Designing a nanobody against a Corynebacterium haloacid dehalogenase

Target, haloacid dehalogenase from Corynebacterium: MKLLVDLPGTLVRTPRDARDRALLQAAGIYDVASEQAQKFWQVFAGLRPAYFSGDLGDQRFWQQMIARVGLDDCDIAEAIAADTNPSNHLDTEVWGCIDSLLDAGMSVGGTANCPLSQAQNLRSQHPQFAELDALVLSCDIGVALPDERMLEVAADAIGGSVRETMFISTNEGHLAAAAELGMCARLYLGVGQLCELVDQVSR

Starting binder, a 117-residue nanobody (VHH): QLQLVESGGGLVQAGGSMRLSCAASGFYARQIMGWHRQAPGKQRELVAKIDGGSPDYDDSVKGRFTISRDNTKNTVYLQMNSLKVEDTAVYYCAATLNLFINSKTYWGQGTQVTVSS

Predicted structure:
């Protein structure tokens, strides 16, 4: 059995409230309950698939945000920074379990939806990622979860078939895609779940 | 599942032309597509690659071969002109993904090109 971990909300933690406030502030939106803020989040969500795949770069994503929302005072550089370089941290207990699985000879890889600039920041911030058997980012391959092709690439990259692969994620749509492919899809329940797997492999 | 299927090979007279096609299924938009060849008893060598829309060629084929890409059909082509006997080889389509840690190259089955004098 081989393991894929969907990194957002498992290994990689983002202070979402602070990021969301920084995004609205960069967009010139000071009333979080306004109709403009609601429209901001609707348009933001709609553009994310193309941003995650790399079809939209940073400038074009924010130019589209400005045009579609009607933003008068958007600071694009601040918006890019807030979105792609949040104060992420690596959950050290989750990493400890992943490192133990790797030491026991298990193939372990990661997946993440992220735009190109965020991928560049993650590469510079977390040298531990080089110890994984693979890390497949949506922007590197041009498709994003829940597109099943991303999971097929990831399973192949860790040297396995989809049927040999367990996929752990916090995202229901990502789990559904993994299950449709025939992976062992598991909702992430916390680091204890990974510790149990370490115990099983280490026997 | 990612698959690469080559077509268009065969027998051609020296000085002639041939067009190879490579259809990618399960394709994603951000790979480097290329053509490699392996002559009998030789190592596989790069012939041409295309990254985005930027072609690059081995010196032995510059001016004679043209690589092109149709993203709407997920297909890459190799137009081979002024063929020489030394172009005889099995031609392989390749797709290279630059992943975070490393790169992964997927290969087609190959198509034989034979240039007769």
């Amino acid at each position: 059995m081989k393991l894929l971990v969907d990194l957002p909300g498992t290994l990689v933690r983002t202070p979402r409230d602070a990021r969301d406030r920084a995004l609205l502030q960069a967009a010139g939106i000071y009333d979080v309950a306004s109709e403009q803020a609601q429209k901001f989040w609707q348009v933001f969500a709609g553009l994310r698939p193309a941003y995650f795949s790399g079809d939209l770069g940073d400038q074009r994503f924010w130019q589209q945000m400005i045009a579609r929302v009607g933003l008068d005072d958007c600071d694009i550089a601040e918006a890019i920074a807030a979105d792609t370089n949040p104060s992420n941290h690596l959950d050290t207990e989750v990493w400890g379990c992943i490192d133990s699985l790797l030491d026991a000879g298990m193939s372990v890889g990661g997946t993440a939806n992220c735009p190109l600039s965020q991928a560049q920041n993650l590469r510079s911030q977390h040298p531990q990622f080089a110890e994984l058997d693979a890390l497949v980012l949506s922007c590197d391959i041009g498709v994003a979860l829940p597109d099943e092709r991303m999971l097929e690439v990831a399973a192949d990259a860790i040297g396995g078939s989809v049927r040999e692969t367990m996929f752990i994620s916090t995202n229901e749509g990502h789990l559904a895609a993994a299950a449709e492919l025939g992976m062992c899809a598991r909702l992430y329940l916390g680091v204890g779940q990974l510790c149990e797997l370490v115990d099983q492999v280490s026997r | 599942q990612l698959q690469l299927v080559e077509s268009g090979g065969g027998l051609v007279q020296a000085g002639g032309s041939m067009r190879l096609s490579c259809a990618a299924s399960g394709f994603y938009a951000r790979q480097i597509m290329g053509w490699h060849r392996q002559a009998p008893g030789k190592q596989r060598e790069l012939v041409a690659k295309i990254d985005g829309g930027s072609p690059d060629y081995d010196d032995s084929v510059k001016g004679r071969f043209t690589i092109s890409r149709d993203n709407t059909k997920n297909t890459v082509y190799l137009q081979m002109n002024s063929l020489k006997v030394e172009d005889t080889a099995v031609y392989y389509c390749a797709a290279t993904l630059n992943l975070f840690i490393n790169s992964k190259t997927y290969w087609g089955q190959g198509t034989q090109v034979t240039v007769s004098s």

The target site includes a strand from Ala134 to Leu137, helical residues such as Arg123, Phe129, Ile141, Val153 and Asp156, and loop residues such as Asp55 and Asp133. All structures and binding effects here are computed predictions, not experimental measurements.

Each step makes one or more substitutions in the incumbent, the best binder so far. Numbering is sequential along each chain and follows no antibody scheme.

Step 1. Problem: The starting design has no reliable bound pose, so its contacts are unknown. How would you classify the predicted effect of Leu97Val, in CDR3, on affinity: enhancing, neutral or detrimental? Solution: Detrimental, in the prediction. Valine is shorter than leucine, but the variant cannot be placed reliably either, so no contact explains the decline. The starting design stays.

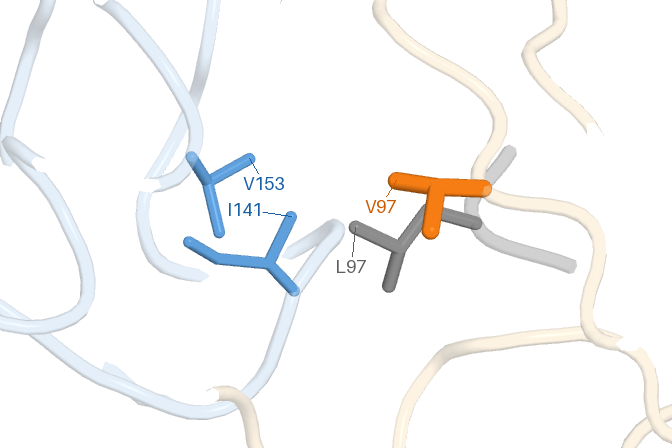
Binder Leu97Val is shown with target Ile141 and Val153, the old side chain in gray, the new one in orange and target residues in blue. Here and below, any dashes link polar atoms that lie close in one sampled model; a bond that most other predictions lack is treated as absent in the text.

Step 2. Problem: Arg30Asn removes a positive charge from CDR1, and Phe100Ala removes a ring from CDR3. Neither old residue has known contacts. Does the pair give better predicted affinity than the incumbent has? Solution: No, poorer predicted affinity. The pose remains uncertain, and the cost cannot be assigned to either substitution. The pair is dropped.

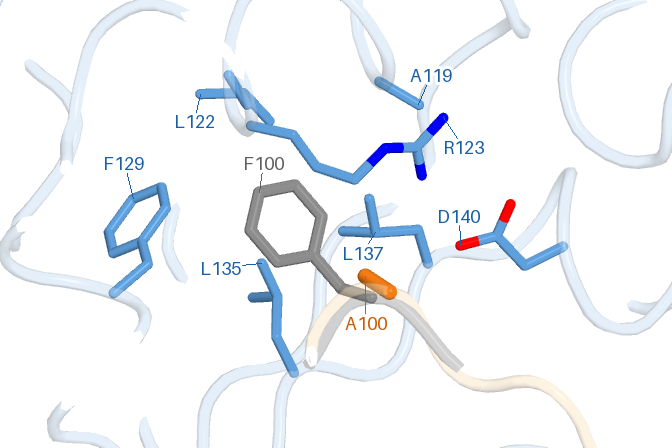
Binder Phe100Ala is shown with target Arg123, Phe129, Leu135 and Leu137.

Step 3. Problem: Tyr28Trp enlarges a CDR1 ring, and Ile101Glu puts an acid in CDR3, again at positions without known partners. What is your best estimate: does the pair strengthen, weaken or preserve binding? Solution: Weakens it, by the computed estimate. No dependable interface emerges to show why, and neither substitution is kept.

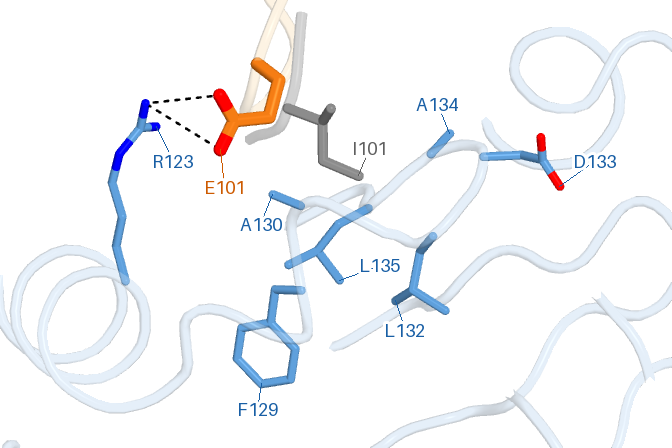
Binder Ile101Glu is shown with target Arg123, Phe129, Ala130 and Leu135.

Step 4. Problem: Leu97Phe adds a ring to CDR3 while Tyr106Ile removes one. What the old residues touch is unknown. Is predicted binding gained or reduced? Solution: Reduced, as modelled. The binder still has no settled position, which leaves the cause open. The starting design remains the incumbent.

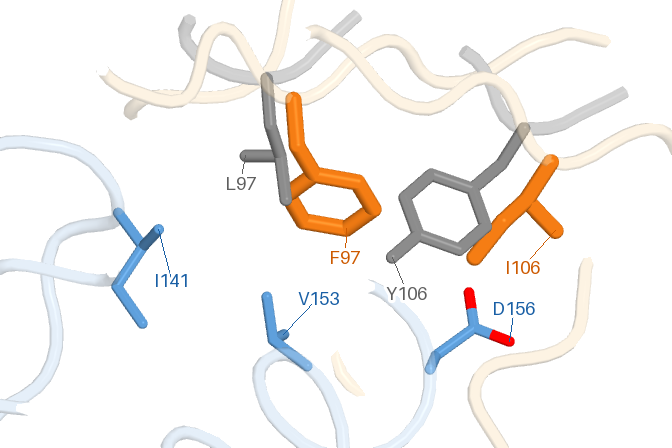
Binder Leu97Phe and Tyr106Ile are shown with target Ile141, Val153 and Asp156.

Step 5. Problem: Phe100Ala and Ile101Phe, at positions with no established contacts, shift a ring one place along CDR3. Does the variant retain, exceed or fall short of the incumbent's predicted binding? Solution: It exceeds it by a large predicted margin, and a definite pose appears. Binder Ala100 lies against target Arg123, Leu135 and Leu137, and forms a backbone-to-backbone hydrogen bond with Leu135. Binder Phe101 nestles among target Arg123, Phe129, Ala130 and Leu135. Plausibly, a small residue lets the loop reach the target strand while the ring next to it fills a largely nonpolar patch. Neither substitution earns sole credit, and step 2 shows that Phe100Ala does not guarantee a gain. Both are carried forward.

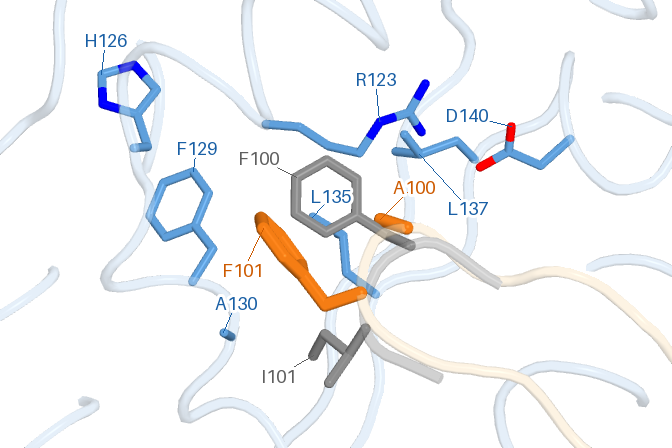
Binder Phe100Ala and Ile101Phe are shown with target Arg123, Phe129, Ala130, Leu135 and Leu137.

Step 6. Problem: Leu97Tyr replaces a residue resting on target Val153, and Lys104Leu replaces one that only grazes target Asp156. Which better describes the modelled variant: a stronger binder than the incumbent, or a weaker one? Solution: A stronger binder, as predicted. Binder Tyr97 spans target Ile141 and Val153, while binder Leu104 sits against target Asp156 and Ala157. Binder Leu99 also gains contact with target Val136. Broader nonpolar packing probably helps, though each substitution's share is unknown. Both join the incumbent.

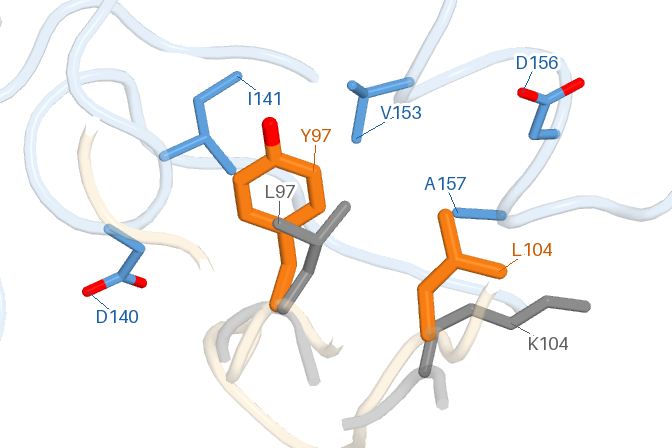
Binder Leu97Tyr and Lys104Leu are shown with target Ile141, Val153, Asp156 and Ala157.

Step 7. Problem: Tyr28Thr replaces a CDR1 ring that just brushes target Arg149. Is its predicted effect on affinity enhancing, neutral or detrimental? Solution: Enhancing, in the model. Binder Thr28 hydrogen-bonds to the backbone of target Ile141 and fits against target Val143 and Arg149. Elsewhere, binder Leu2 meets target Glu152, and binder Ala100 trades packing against target Arg123 for a hydrogen bond from its own backbone. Threonine's short side chain seems to place a hydroxyl where the target backbone can use it. The substitution is kept.

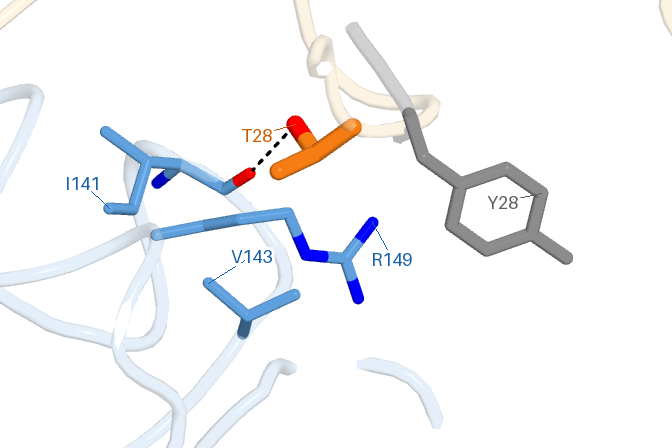
Binder Tyr28Thr is shown with target Ile141, Val143 and Arg149.

Step 8. Problem: Thr28Phe and Asn102Thr replace residues that hydrogen-bond to the target backbone, at Ile141 and Asp133 respectively. Does the pair give better predicted affinity than the incumbent has? Solution: No, far poorer predicted affinity. Binder Phe28 still contacts target Val143 and Arg149, and binder Thr102 skims target Asp133 and Ala134, but both hydrogen bonds are gone. Binder Leu2 also leaves target Glu152. The missing bonds are a likely cause, although the two effects cannot be separated. The incumbent stands.

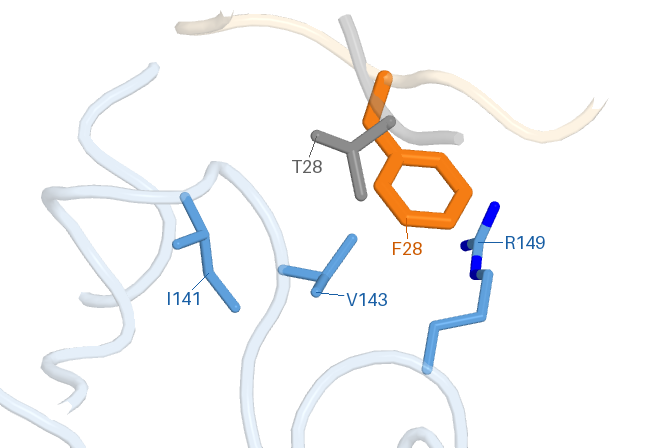
Binder Thr28Phe is shown with target Ile141, Val143 and Arg149.

Step 9. Problem: Leu104Trp enlarges the side chain lying against target Asp156 and Ala157. Would you estimate that it strengthens, weakens or preserves binding? Solution: Weakens it greatly, by the computed estimate. The binder can no longer be placed with confidence. Tryptophan may be too bulky to fit against this target helix, but there are no reliable contacts to confirm that. Binder Leu104 stays.

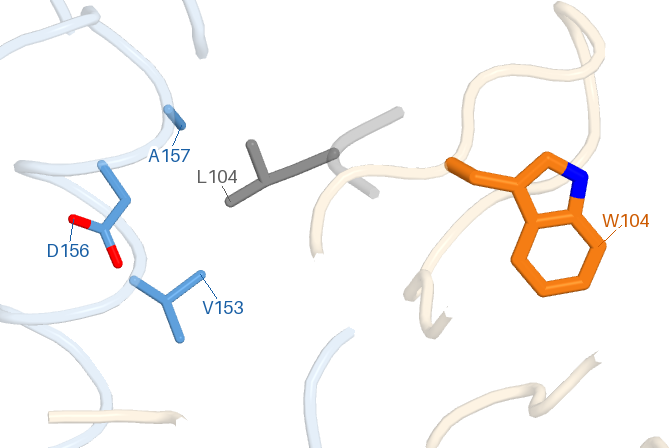
Binder Leu104Trp, overlaid on the earlier design's pose, is shown with target Val153, Asp156 and Ala157.

Step 10. Problem: Asn102Arg puts a long, charged side chain in place of one bonded to the backbone of target Asp133. Is predicted binding gained or reduced? Solution: Neither; predicted binding is about unchanged. Binder Arg102 keeps that hydrogen bond, adds another to the backbone of target Ala157 and touches target Ala134. The backbone of binder Phe27 bonds to target Arg149. Meanwhile, binder Ala100 loses target Leu137 and reverts from hydrogen bonding to packing with target Arg123. Gains and losses may cancel, and the incumbent keeps Asn102.

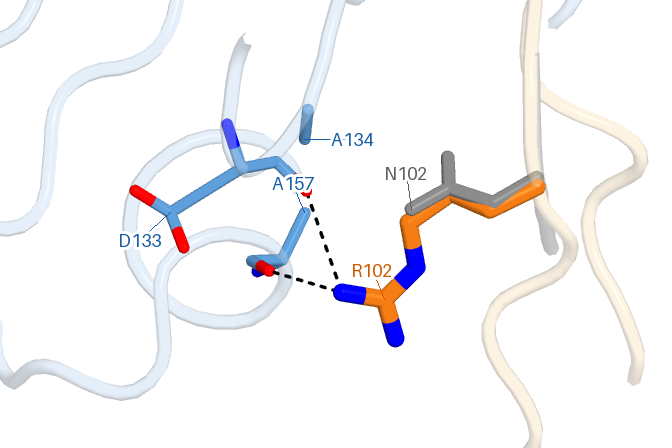
Binder Asn102Arg is shown with target Asp133, Ala134 and Ala157.

Step 11. Problem: Phe101Leu removes the ring among target Arg123, Phe129, Ala130 and Leu135, while Leu104Phe adds one where leucine meets target Asp156 and Ala157. Does the variant retain, exceed or fall short of the incumbent's predicted binding? Solution: It falls far short in the prediction, and its pose becomes uncertain. Leucine may underfill the first patch, or phenylalanine may crowd the second, as tryptophan perhaps does. The pair cannot distinguish these explanations, and it is discarded.

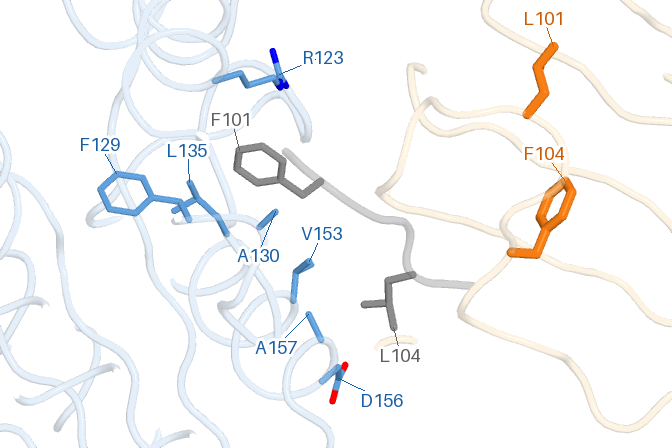
Binder Phe101Leu and Leu104Phe, overlaid on the earlier design's pose, are shown with target Phe129, Leu135, Asp156 and Ala157.

Step 12. Problem: Phe101Thr puts a small polar residue where the ring contacts target Arg123, Phe129, Ala130 and Leu135. Is the modelled variant a stronger binder than the incumbent, or a weaker one? Solution: A weaker one, as computed. Binder Thr101 hydrogen-bonds to the backbone of target Leu135 but loses the ring's packing. Other contacts shift: binder Gly26 and Arg30 gain hydrogen bonds to target Arg149 and Gly54 respectively, while binder Thr28 parts from target Val143 and Arg149. The new bonds apparently do not repay the lost packing. The incumbent keeps Phe101.

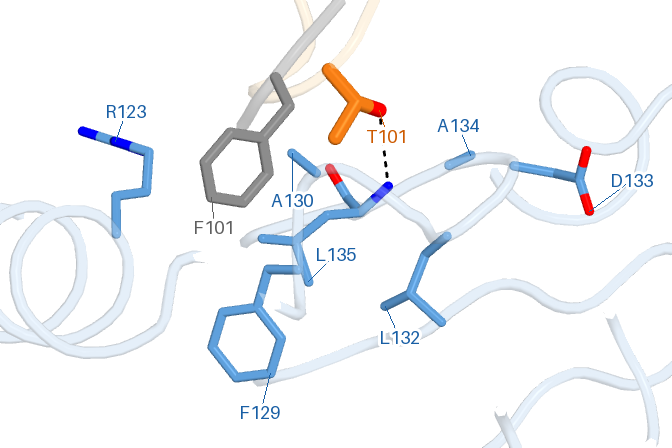
Binder Phe101Thr is shown with target Arg123, Phe129, Ala130 and Leu135.

Step 13. Problem: Tyr97Asn shortens the residue spanning target Ile141 and Val153, and Phe101His makes the ring beside target Arg123 and Phe129 more polar. How would you classify their predicted effect on affinity: enhancing, neutral or detrimental? Solution: Strongly detrimental, in the prediction. Binder Asn97 keeps target Ile141 but loses Val153. Binder His101 touches target Ala130, Ala134 and Leu135 and bonds to the backbone of target Leu132, but gives up Arg123 and Phe129. Among other shifts, binder Thr28 again leaves target Val143 and Arg149, and binder Arg30 loses its bond to target Ser53. Reduced nonpolar coverage at either substituted position could be responsible. Neither change is kept.

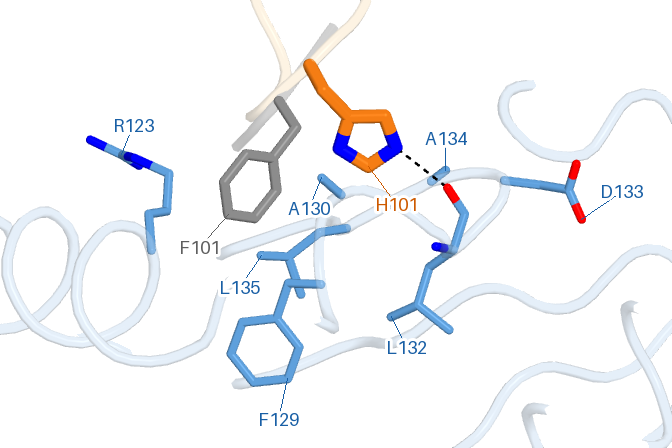
Binder Phe101His is shown with target Phe129, Ala130, Leu132, Ala134 and Leu135.

Step 14. Problem: Leu104Gly removes the side chain that meets target Asp156 and Ala157. Does it give better predicted affinity than the incumbent has? Solution: No, far poorer predicted affinity. Binder Gly104 makes no lasting contact, and binder Thr28 loses both its packing and its bond to target Ile141. New backbone hydrogen bonds from binder Leu2 and Gly26 to target Glu152 and Arg149 do not compensate. Leucine probably both covers the helix and steadies the wider pose, which flexible glycine is ill suited to do. The incumbent is unchanged.

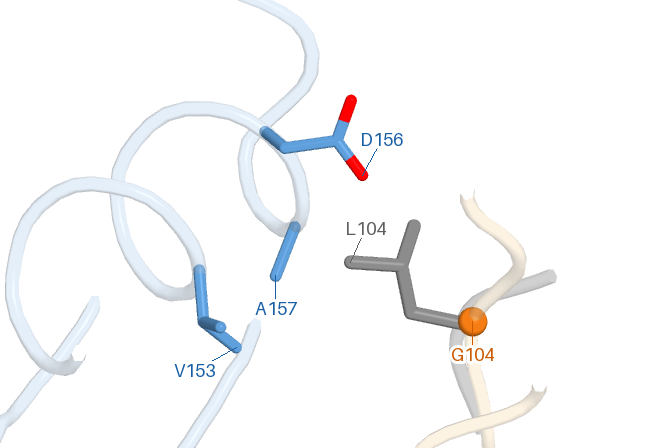
Binder Leu104Gly is shown with target Val153, Asp156 and Ala157.

Step 15. Problem: Arg30Gln replaces a residue that forms a salt bridge with target Asp55, bonds to the target backbone at Ser53 and Cys139, and rests on target Ile141 and Gly142. Phe101Ile removes the ring among target Arg123, Phe129, Ala130 and Leu135. What is your best estimate: does the pair strengthen, weaken or preserve binding? Solution: Weakens it, by the computed estimate. Binder Gln30 lies against target Asp140, Ile141 and Gly142 without the salt bridge or hydrogen bonds. Binder Ile101 contacts target Phe129, Ala130, Leu132, Ala134 and Leu135, but not Arg123. The lost polar network may matter, as may the lost ring. Both substitutions are dropped.

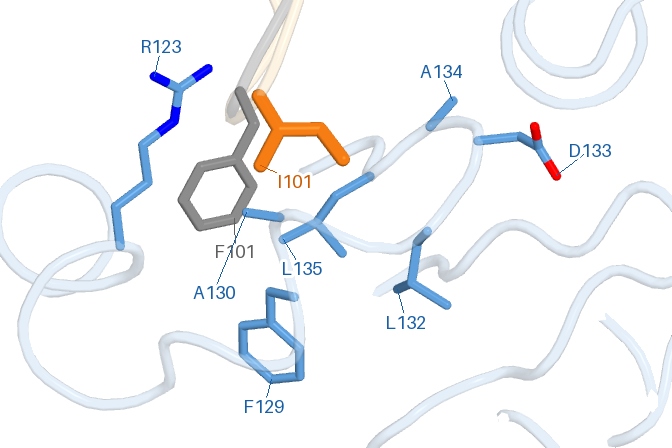
Binder Phe101Ile is shown with target Arg123, Phe129, Ala130, Leu132 and Leu135.

The best design is the one from step 7, carrying Tyr28Thr, Leu97Tyr, Phe100Ala, Ile101Phe and Lys104Leu. It is predicted to bind far better than the start, with a confidently modelled interface.

Final sequence: QLQLVESGGGLVQAGGSMRLSCAASGFTARQIMGWHRQAPGKQRELVAKIDGGSPDYDDSVKGRFTISRDNTKNTVYLQMNSLKVEDTAVYYCAATYNLAFNSLTYWGQGTQVTVSS

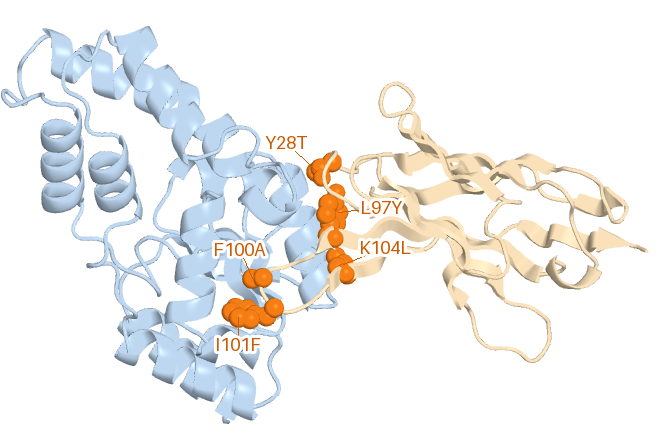
The final complex is shown with the target in pale blue, the binder in pale orange and the side chains that differ from the start as orange spheres.

Against this target, the predictions favor a CDR3 that bonds to the strand at target Leu135 and covers the surrounding nonpolar surface. On the binder, that means a small alanine at 100 beside phenylalanine at 101, a medium-sized leucine at 104, and tyrosine at 97, although the evidence for Ala100 and Tyr97 comes only from paired substitutions. Binder position 102 accepts asparagine or arginine, both of which reach the backbone of target Asp133. Binder Tyr106 adds a hydrogen bond to target Asp156, though its contribution is not isolated.

In CDR1, the predictions favor a short hydrogen-bonding threonine at 28 and, less certainly, an arginine at 30 that pairs with target Asp55. They argue against polar replacements at binder position 101, rings at 28, and either a bulky ring or no side chain at 104.